A minibinder against a four helix bundle protein

The starting design was a 64-residue minibinder with three helices. It laid the first two, and their adjoining loops, against the helical surface of its target, a four helix bundle protein.

Target sequence: MHKVEDLKIWNKAMNLTKQIYLLATKLPLEERFGLASQIKRCAVSIPSNIAEGAGRNSKKEFKHFLGIANGSSYELHTQLTLLIDLNLISENKIKPIKELCVEIQKMNYSLQKSLVNKELNTQY

Starting design: SEEEFEVLKEFLQALIDDLKKRAGATLEQAKKLIESFVKADKEIDEEEAEKLKKAAEEIYKENQ

This is the structural model for those sequences.
Amino acid sequence: MHKVEDLKIWNKAMNLTKQIYLLATKLPLEERFGLASQIKRCAVSIPSNIAEGAGRNSKKEFKHFLGIANGSSYELHTQLTLLIDLNLISENKIKPIKELCVEIQKMNYSLQKSLVNKELNTQY
Amino acid sequence: SEEEFEVLKEFLQALIDDLKKRAGATLEQAKKLIESFVKADKEIDEEEAEKLKKAAEEIYKENQ
Repeated sequence: MHKVEDLKIWNKAMNLTKQIYLLATKLPLEERFGLASQIKRCAVSIPSNIAEGAGRNSKKEFKHFLGIANGSSYELHTQLTLLIDLNLISENKIKPIKELCVEIQKMNYSLQKSLVNKELNTQY
Repeated sequence: SEEEFEVLKEFLQALIDDLKKRAGATLEQAKKLIESFVKADKEIDEEEAEKLKKAAEEIYKENQ
């Protein structure tokens, strides 16, 4: 079983989610049940799915939940782009959060690939 | 700040609520994950960290 707290991707996903929660407070009150709620929900899904996958004690299941987490990360990336395009939050504030999101996507791909390769040999 | 602390509490509440729905997560796992995150975050001091850990435990107890 993988220790989730030792996974670099999980720690970055937790930091991303924290940043999203702080970012959401800058949205207008009328977005409380709209985009603010949506970005928070997508963000929480990322570390949650990584943790669930790691807890399953199966590389196949871990890869599956990493896939779900990655889907949430792309959905979040789209929503962050919408915040810029709708002029709700400045690009300067969102850009580093989008970069962290992309970094997590790249780490997710690498981790999924290593889980497939680990059925043949081992490297993390 | 006090506003940032309340936002962090909301985040941890949402994380715990989501983890409770999952077969691969346990209360002990959720507690370890929160403790690890809070300890690793340089922007959270020891006093805030302890308050957040207590809040997380209370949230989990409420929903057992």

On the binder's first helix, Phe11 lay among target Met14, Thr17, Lys18 and Tyr21, while Asp18 and the loop residue Arg22 hydrogen-bonded to target Ser48 and Asn49, respectively. On the second helix, Leu33 met target Trp10, and in the next loop Asp41 and Glu43 paired with target Lys18.

Every structure and binding outcome here came from computation rather than measurement. Each variant was made by editing the best binder so far, called the baseline, and was compared with it.

The edit p.Phe11Leu replaced the ring lying against target Met14, Thr17, Lys18 and Tyr21. According to the prediction, it made the binder worse at holding the target. Leucine kept the other partners but lost Met14, suggesting that it was too small to span the patch.

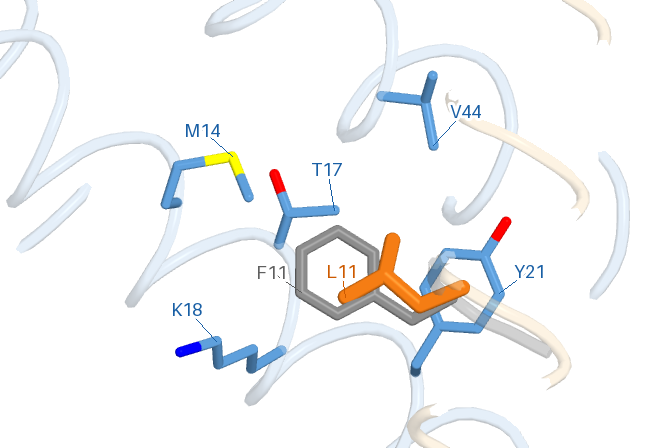
The edit p.Phe11Leu beside target Met14, Thr17, Lys18 and Tyr21, with the old side chain gray, the new one orange and target residues blue. In every panel, a dashed line is a polar contact in that particular model; the text goes by what most predictions agree on, which may be fewer bonds.

Next, p.Leu15Met, p.Leu19Phe and p.Leu33Ile changed leucines that touched, respectively, target Met14, Ser48, and the group of Val4, Glu5 and Trp10. For this variant, predicted binding deteriorated. Binder Met15 added target Val44 and Pro47, binder Phe19 moved to target Ala51, and binder Ile33 lost target Glu5. The fit may have suffered, but no single edit could be blamed.

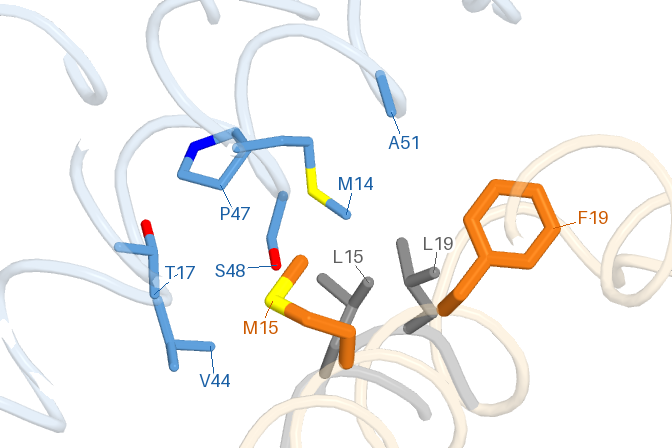
The edits p.Leu15Met and p.Leu19Phe near target Met14, Val44, Pro47, Ser48 and Ala51.

The edit p.Asn63Ala changed a third-helix residue with no lasting target contact. It seemed to leave computed affinity about where it was. Alanine also stayed clear of the target, which probably explained the indifference, and was not kept.

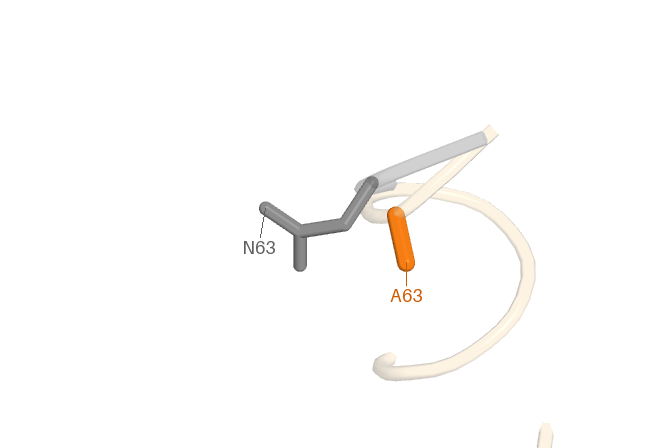
The edit p.Asn63Ala, with no target residue near enough to draw.

With p.Asp18Thr, the binder gave up an aspartate that touched target Val44 and hydrogen-bonded to Ser48. The prediction was a poorer hold. Threonine touched Ser48 without that bond, and binder Arg22 sat less snugly against target Ser48, Asn49 and Glu52. The aspartate may have organized this polar patch.

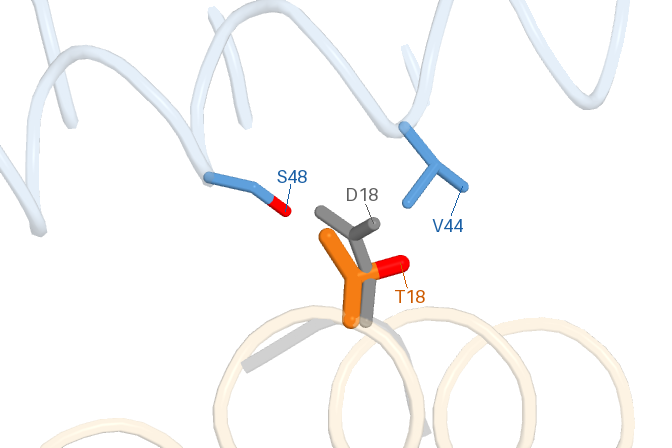
The edit p.Asp18Thr beside target Val44 and Ser48.

The edit p.Glu43Met removed a loop carboxylate that formed a salt bridge with target Lys18. Modelled binding deteriorated sharply. No reliable bound arrangement emerged, plausibly because neutral methionine could not replace the charge pairing.

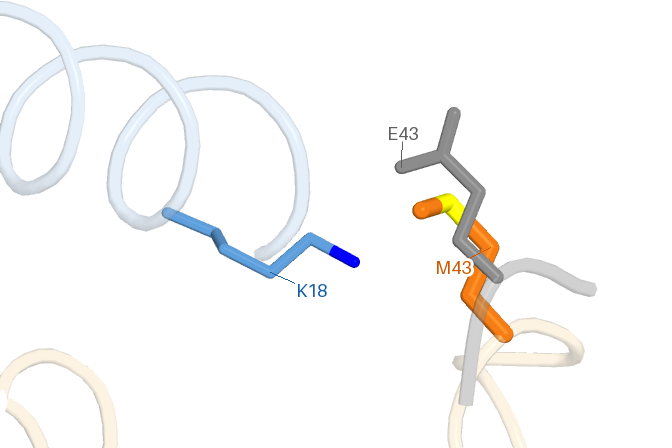
The edit p.Glu43Met beside target Lys18.

Another variant combined p.Leu33Met, p.Ala40Asn and p.Lys51Arg. Of the old residues, only Leu33 steadily touched the target, at Val4, Glu5 and Trp10. Predicted affinity came out higher, and all three edits entered the baseline. Binder Met33 exchanged target Glu5 for Ala51, while the other two made no lasting contact. Methionine's flexible reach may have helped, though its effect was not isolated.

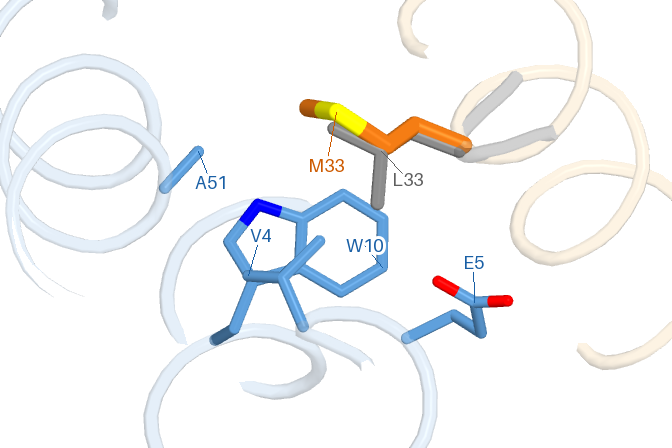
The edit p.Leu33Met among target Val4, Glu5, Trp10 and Ala51.

The edits p.Asp18Phe, p.Met33Leu and p.Asp41Ser replaced partners of target Ser48, Ala51 and Lys18, respectively. According to the prediction, the binder became far worse at holding the target. Binder Phe18 lay against target Ser48, Asn49 and Glu52 without the old hydrogen bond, binder Leu33 missed target Ala51, and binder Ser41 only grazed target Lys18. Binder Arg22 also lost its hydrogen bond, so several losses probably added up.

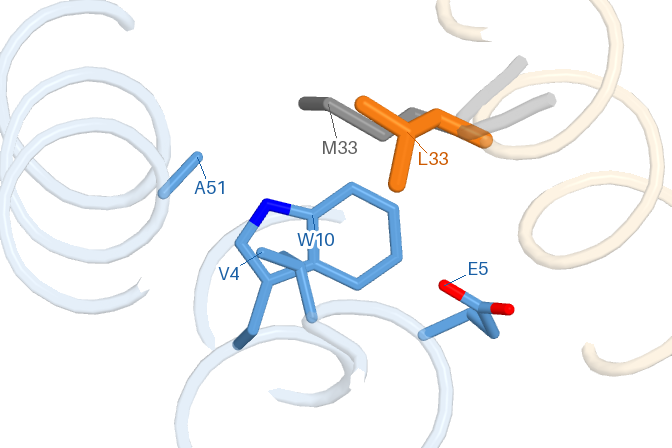
The edit p.Met33Leu among target Val4, Glu5, Trp10 and Ala51.

Together, p.Phe11Leu, p.Arg22His and p.Met33Phe altered the ring beside target Met14, the arginine bonded to target Asn49 and Glu52, and the methionine on target Trp10. Binding was expected to deteriorate greatly. The binder could not be placed with confidence, perhaps because separate anchors had changed at once.

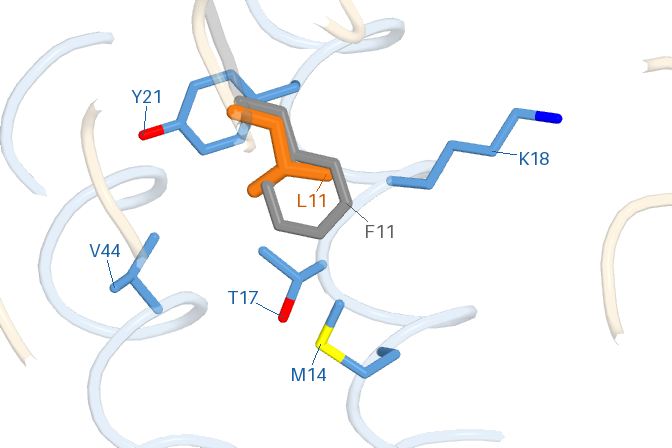
The edit p.Phe11Leu near target Met14, Thr17, Lys18, Tyr21 and Val44.

The edits p.Leu8Tyr, p.Phe11Ile and p.Phe37Asn replaced residues that all touched target Lys18, with both rings also meeting Met14. They seemed to leave computed affinity far lower. No dependable complex was available to inspect, but losing both rings may have dismantled the nonpolar center of the interface.

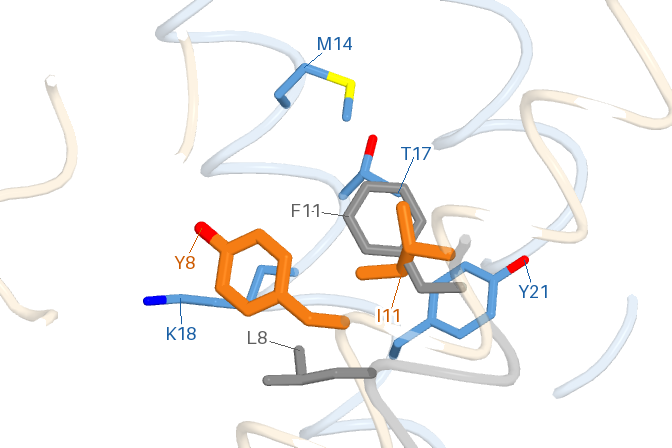
The edits p.Phe11Ile and p.Leu8Tyr near target Met14, Thr17, Lys18 and Tyr21.

The edit p.Leu19Pro changed a first-helix leucine resting on target Ser48. The predicted hold was far worse, and no convincing placement was found. Proline lacks the backbone hydrogen used in helical bonding and may have distorted the helix.

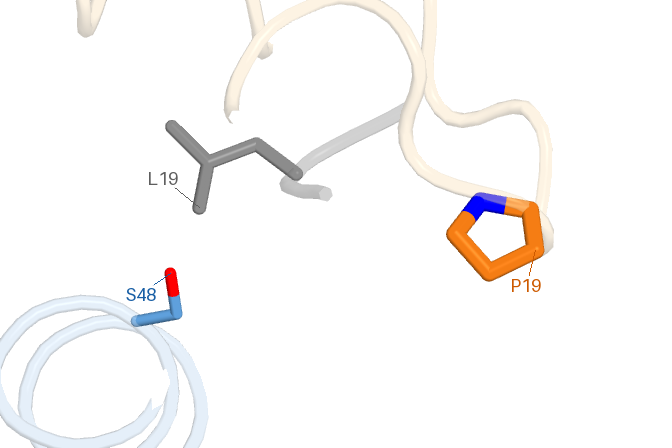
The p.Leu19Pro variant laid onto the earlier design's pose, beside target Ser48.

The edit p.Glu43Arg again replaced the glutamate paired with target Lys18. For this variant, modelled binding deteriorated severely. Arginine put a positive charge near the lysine. Since neutral methionine had also fared badly, losing the acid was the likely common cause, with repulsion a possible addition.

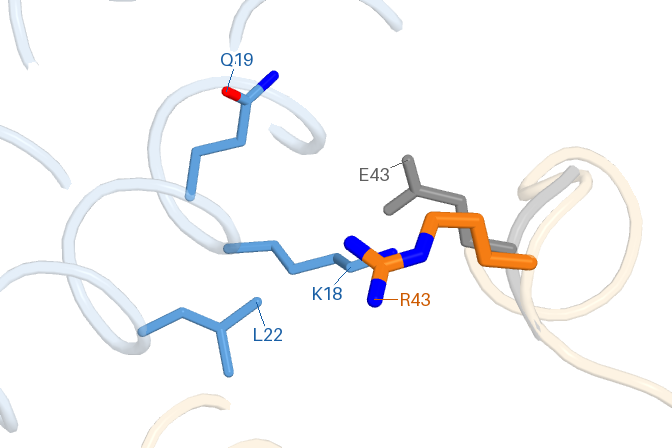
The edit p.Glu43Arg near target Lys18, Gln19 and Leu22.

The edit p.Ala25Leu enlarged a loop residue with no lasting target contact. It appeared to leave predicted affinity higher, and joined the baseline. Leucine reached target Ala51 and Glu52, probably extending the buried surface. Elsewhere, binder Phe37 gained target Trp10 and Asn15, and binder Glu43 hydrogen-bonded to target Gln19.

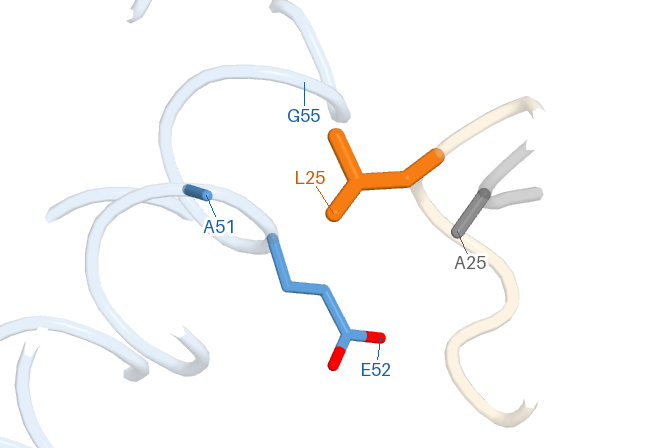
The edit p.Ala25Leu beside target Ala51, Glu52 and Gly55.

The edit p.Glu10Asp shortened a first-helix acid that lay on target Tyr21 and formed a salt bridge with Lys40. According to the prediction, the hold was about the same, and the edit was not kept. Aspartate lost the bridge and only brushed Tyr21, suggesting that these contacts contributed little.

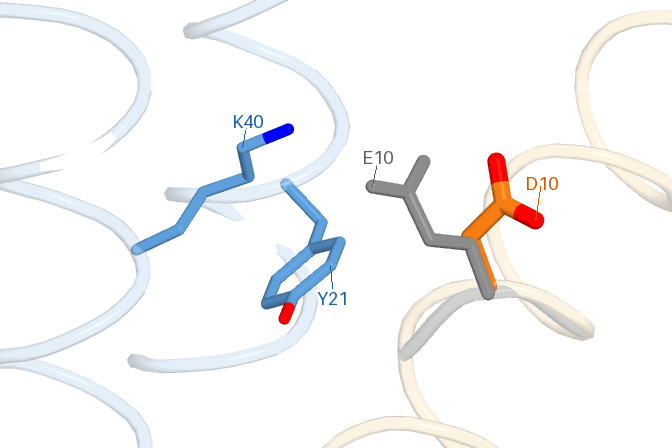
The edit p.Glu10Asp beside target Tyr21 and Lys40.

The edit p.Leu25Val shortened the loop side chain on target Ala51 and Glu52. Computed binding improved, and valine entered the baseline. It kept both partners, while binder Asp41 settled against target Lys18 and binder Phe37 lost its recent gains. The contacts did not clearly explain the improvement, though a compact, branched residue may have steadied the loop.

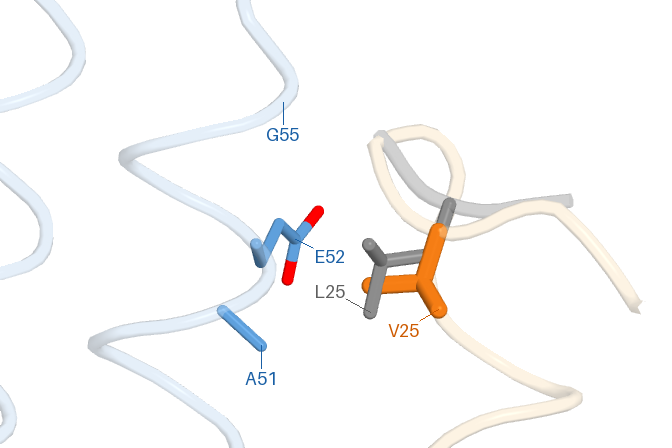
The edit p.Leu25Val beside target Ala51, Glu52 and Gly55.

The edit p.Asp41Ala removed a loop acid that lay against target Lys18 and paired with its charge. It seemed to leave modelled affinity lower. Alanine made no lasting contact, suggesting that binder Glu43 alone could not make up for the missing salt bridge.

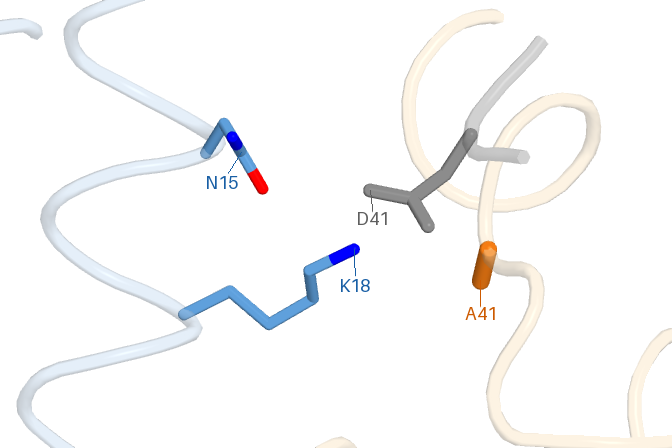
The edit p.Asp41Ala near target Asn15 and Lys18.

The edit p.Glu48Leu changed a third-helix residue away from the target. The prediction made the binder neither better nor worse at holding on, and the baseline stood. Leucine likewise found no partner, the likely reason for the neutral result.

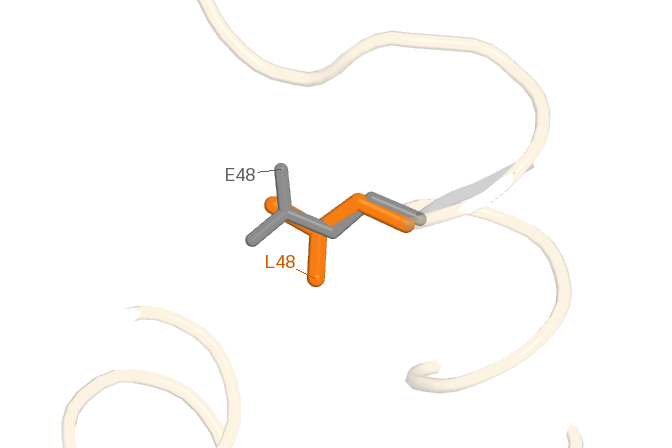
The edit p.Glu48Leu, with no target residue near enough to draw.

The edits p.Gln13Arg, p.Ala14Glu and p.Asp18Thr fell on the binder's first helix. Gln13 had no steady partner, Ala14 grazed target Tyr21 and Val44, and Asp18 engaged target Val44 and Ser48. Predicted binding deteriorated. Binder Arg13 stayed clear, Glu14 and Thr18 touched target Val44, and binder Arg22 loosened. The lost hydrogen bond to target Ser48 echoed p.Asp18Thr alone, though the other edits may have contributed.

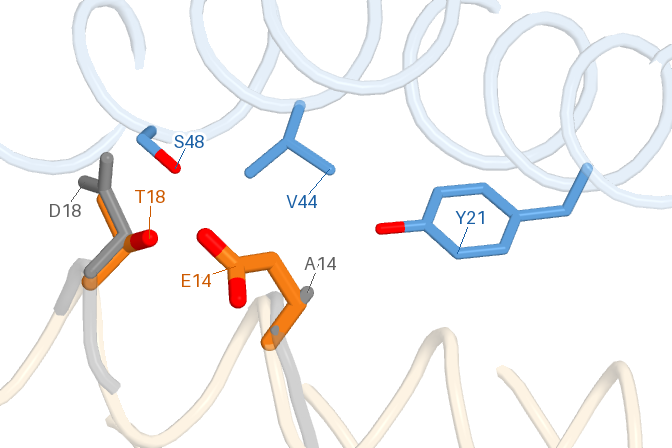
The edits p.Asp18Thr and p.Ala14Glu near target Tyr21, Val44 and Ser48.

The best design carried p.Ala25Val, p.Leu33Met, p.Ala40Asn and p.Lys51Arg. Its predicted binding was far better than the starting design's, and its interface was modelled with confidence.

Final design: SEEEFEVLKEFLQALIDDLKKRAGVTLEQAKKMIESFVKNDKEIDEEEAERLKKAAEEIYKENQ

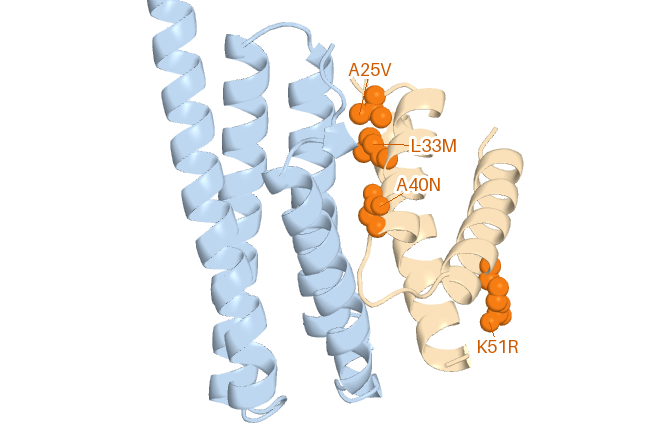
The final complex, with the target pale blue, the binder pale orange and side chains that differ from the start as orange spheres.

The predictions favored a binder that surrounded target Met14 and Lys18 with nonpolar side chains, notably Phe11 alongside Leu8 and Phe37, and met the lysine's charge with both Asp41 and Glu43. At target Ser48, Asn49 and Glu52, they favored hydrogen bonding from binder Asp18, accompanied by Arg22. Near target Ala51, they preferred valine to leucine, and leucine to alanine, at binder position 25. Binder Met33 was supported only in combination with other edits. The predictions were indifferent to the third-helix edits tried alone and to shortening binder Glu10. They argued against shrinking Phe11, replacing Asp18 with threonine, putting proline at position 19, or removing either loop acid facing target Lys18.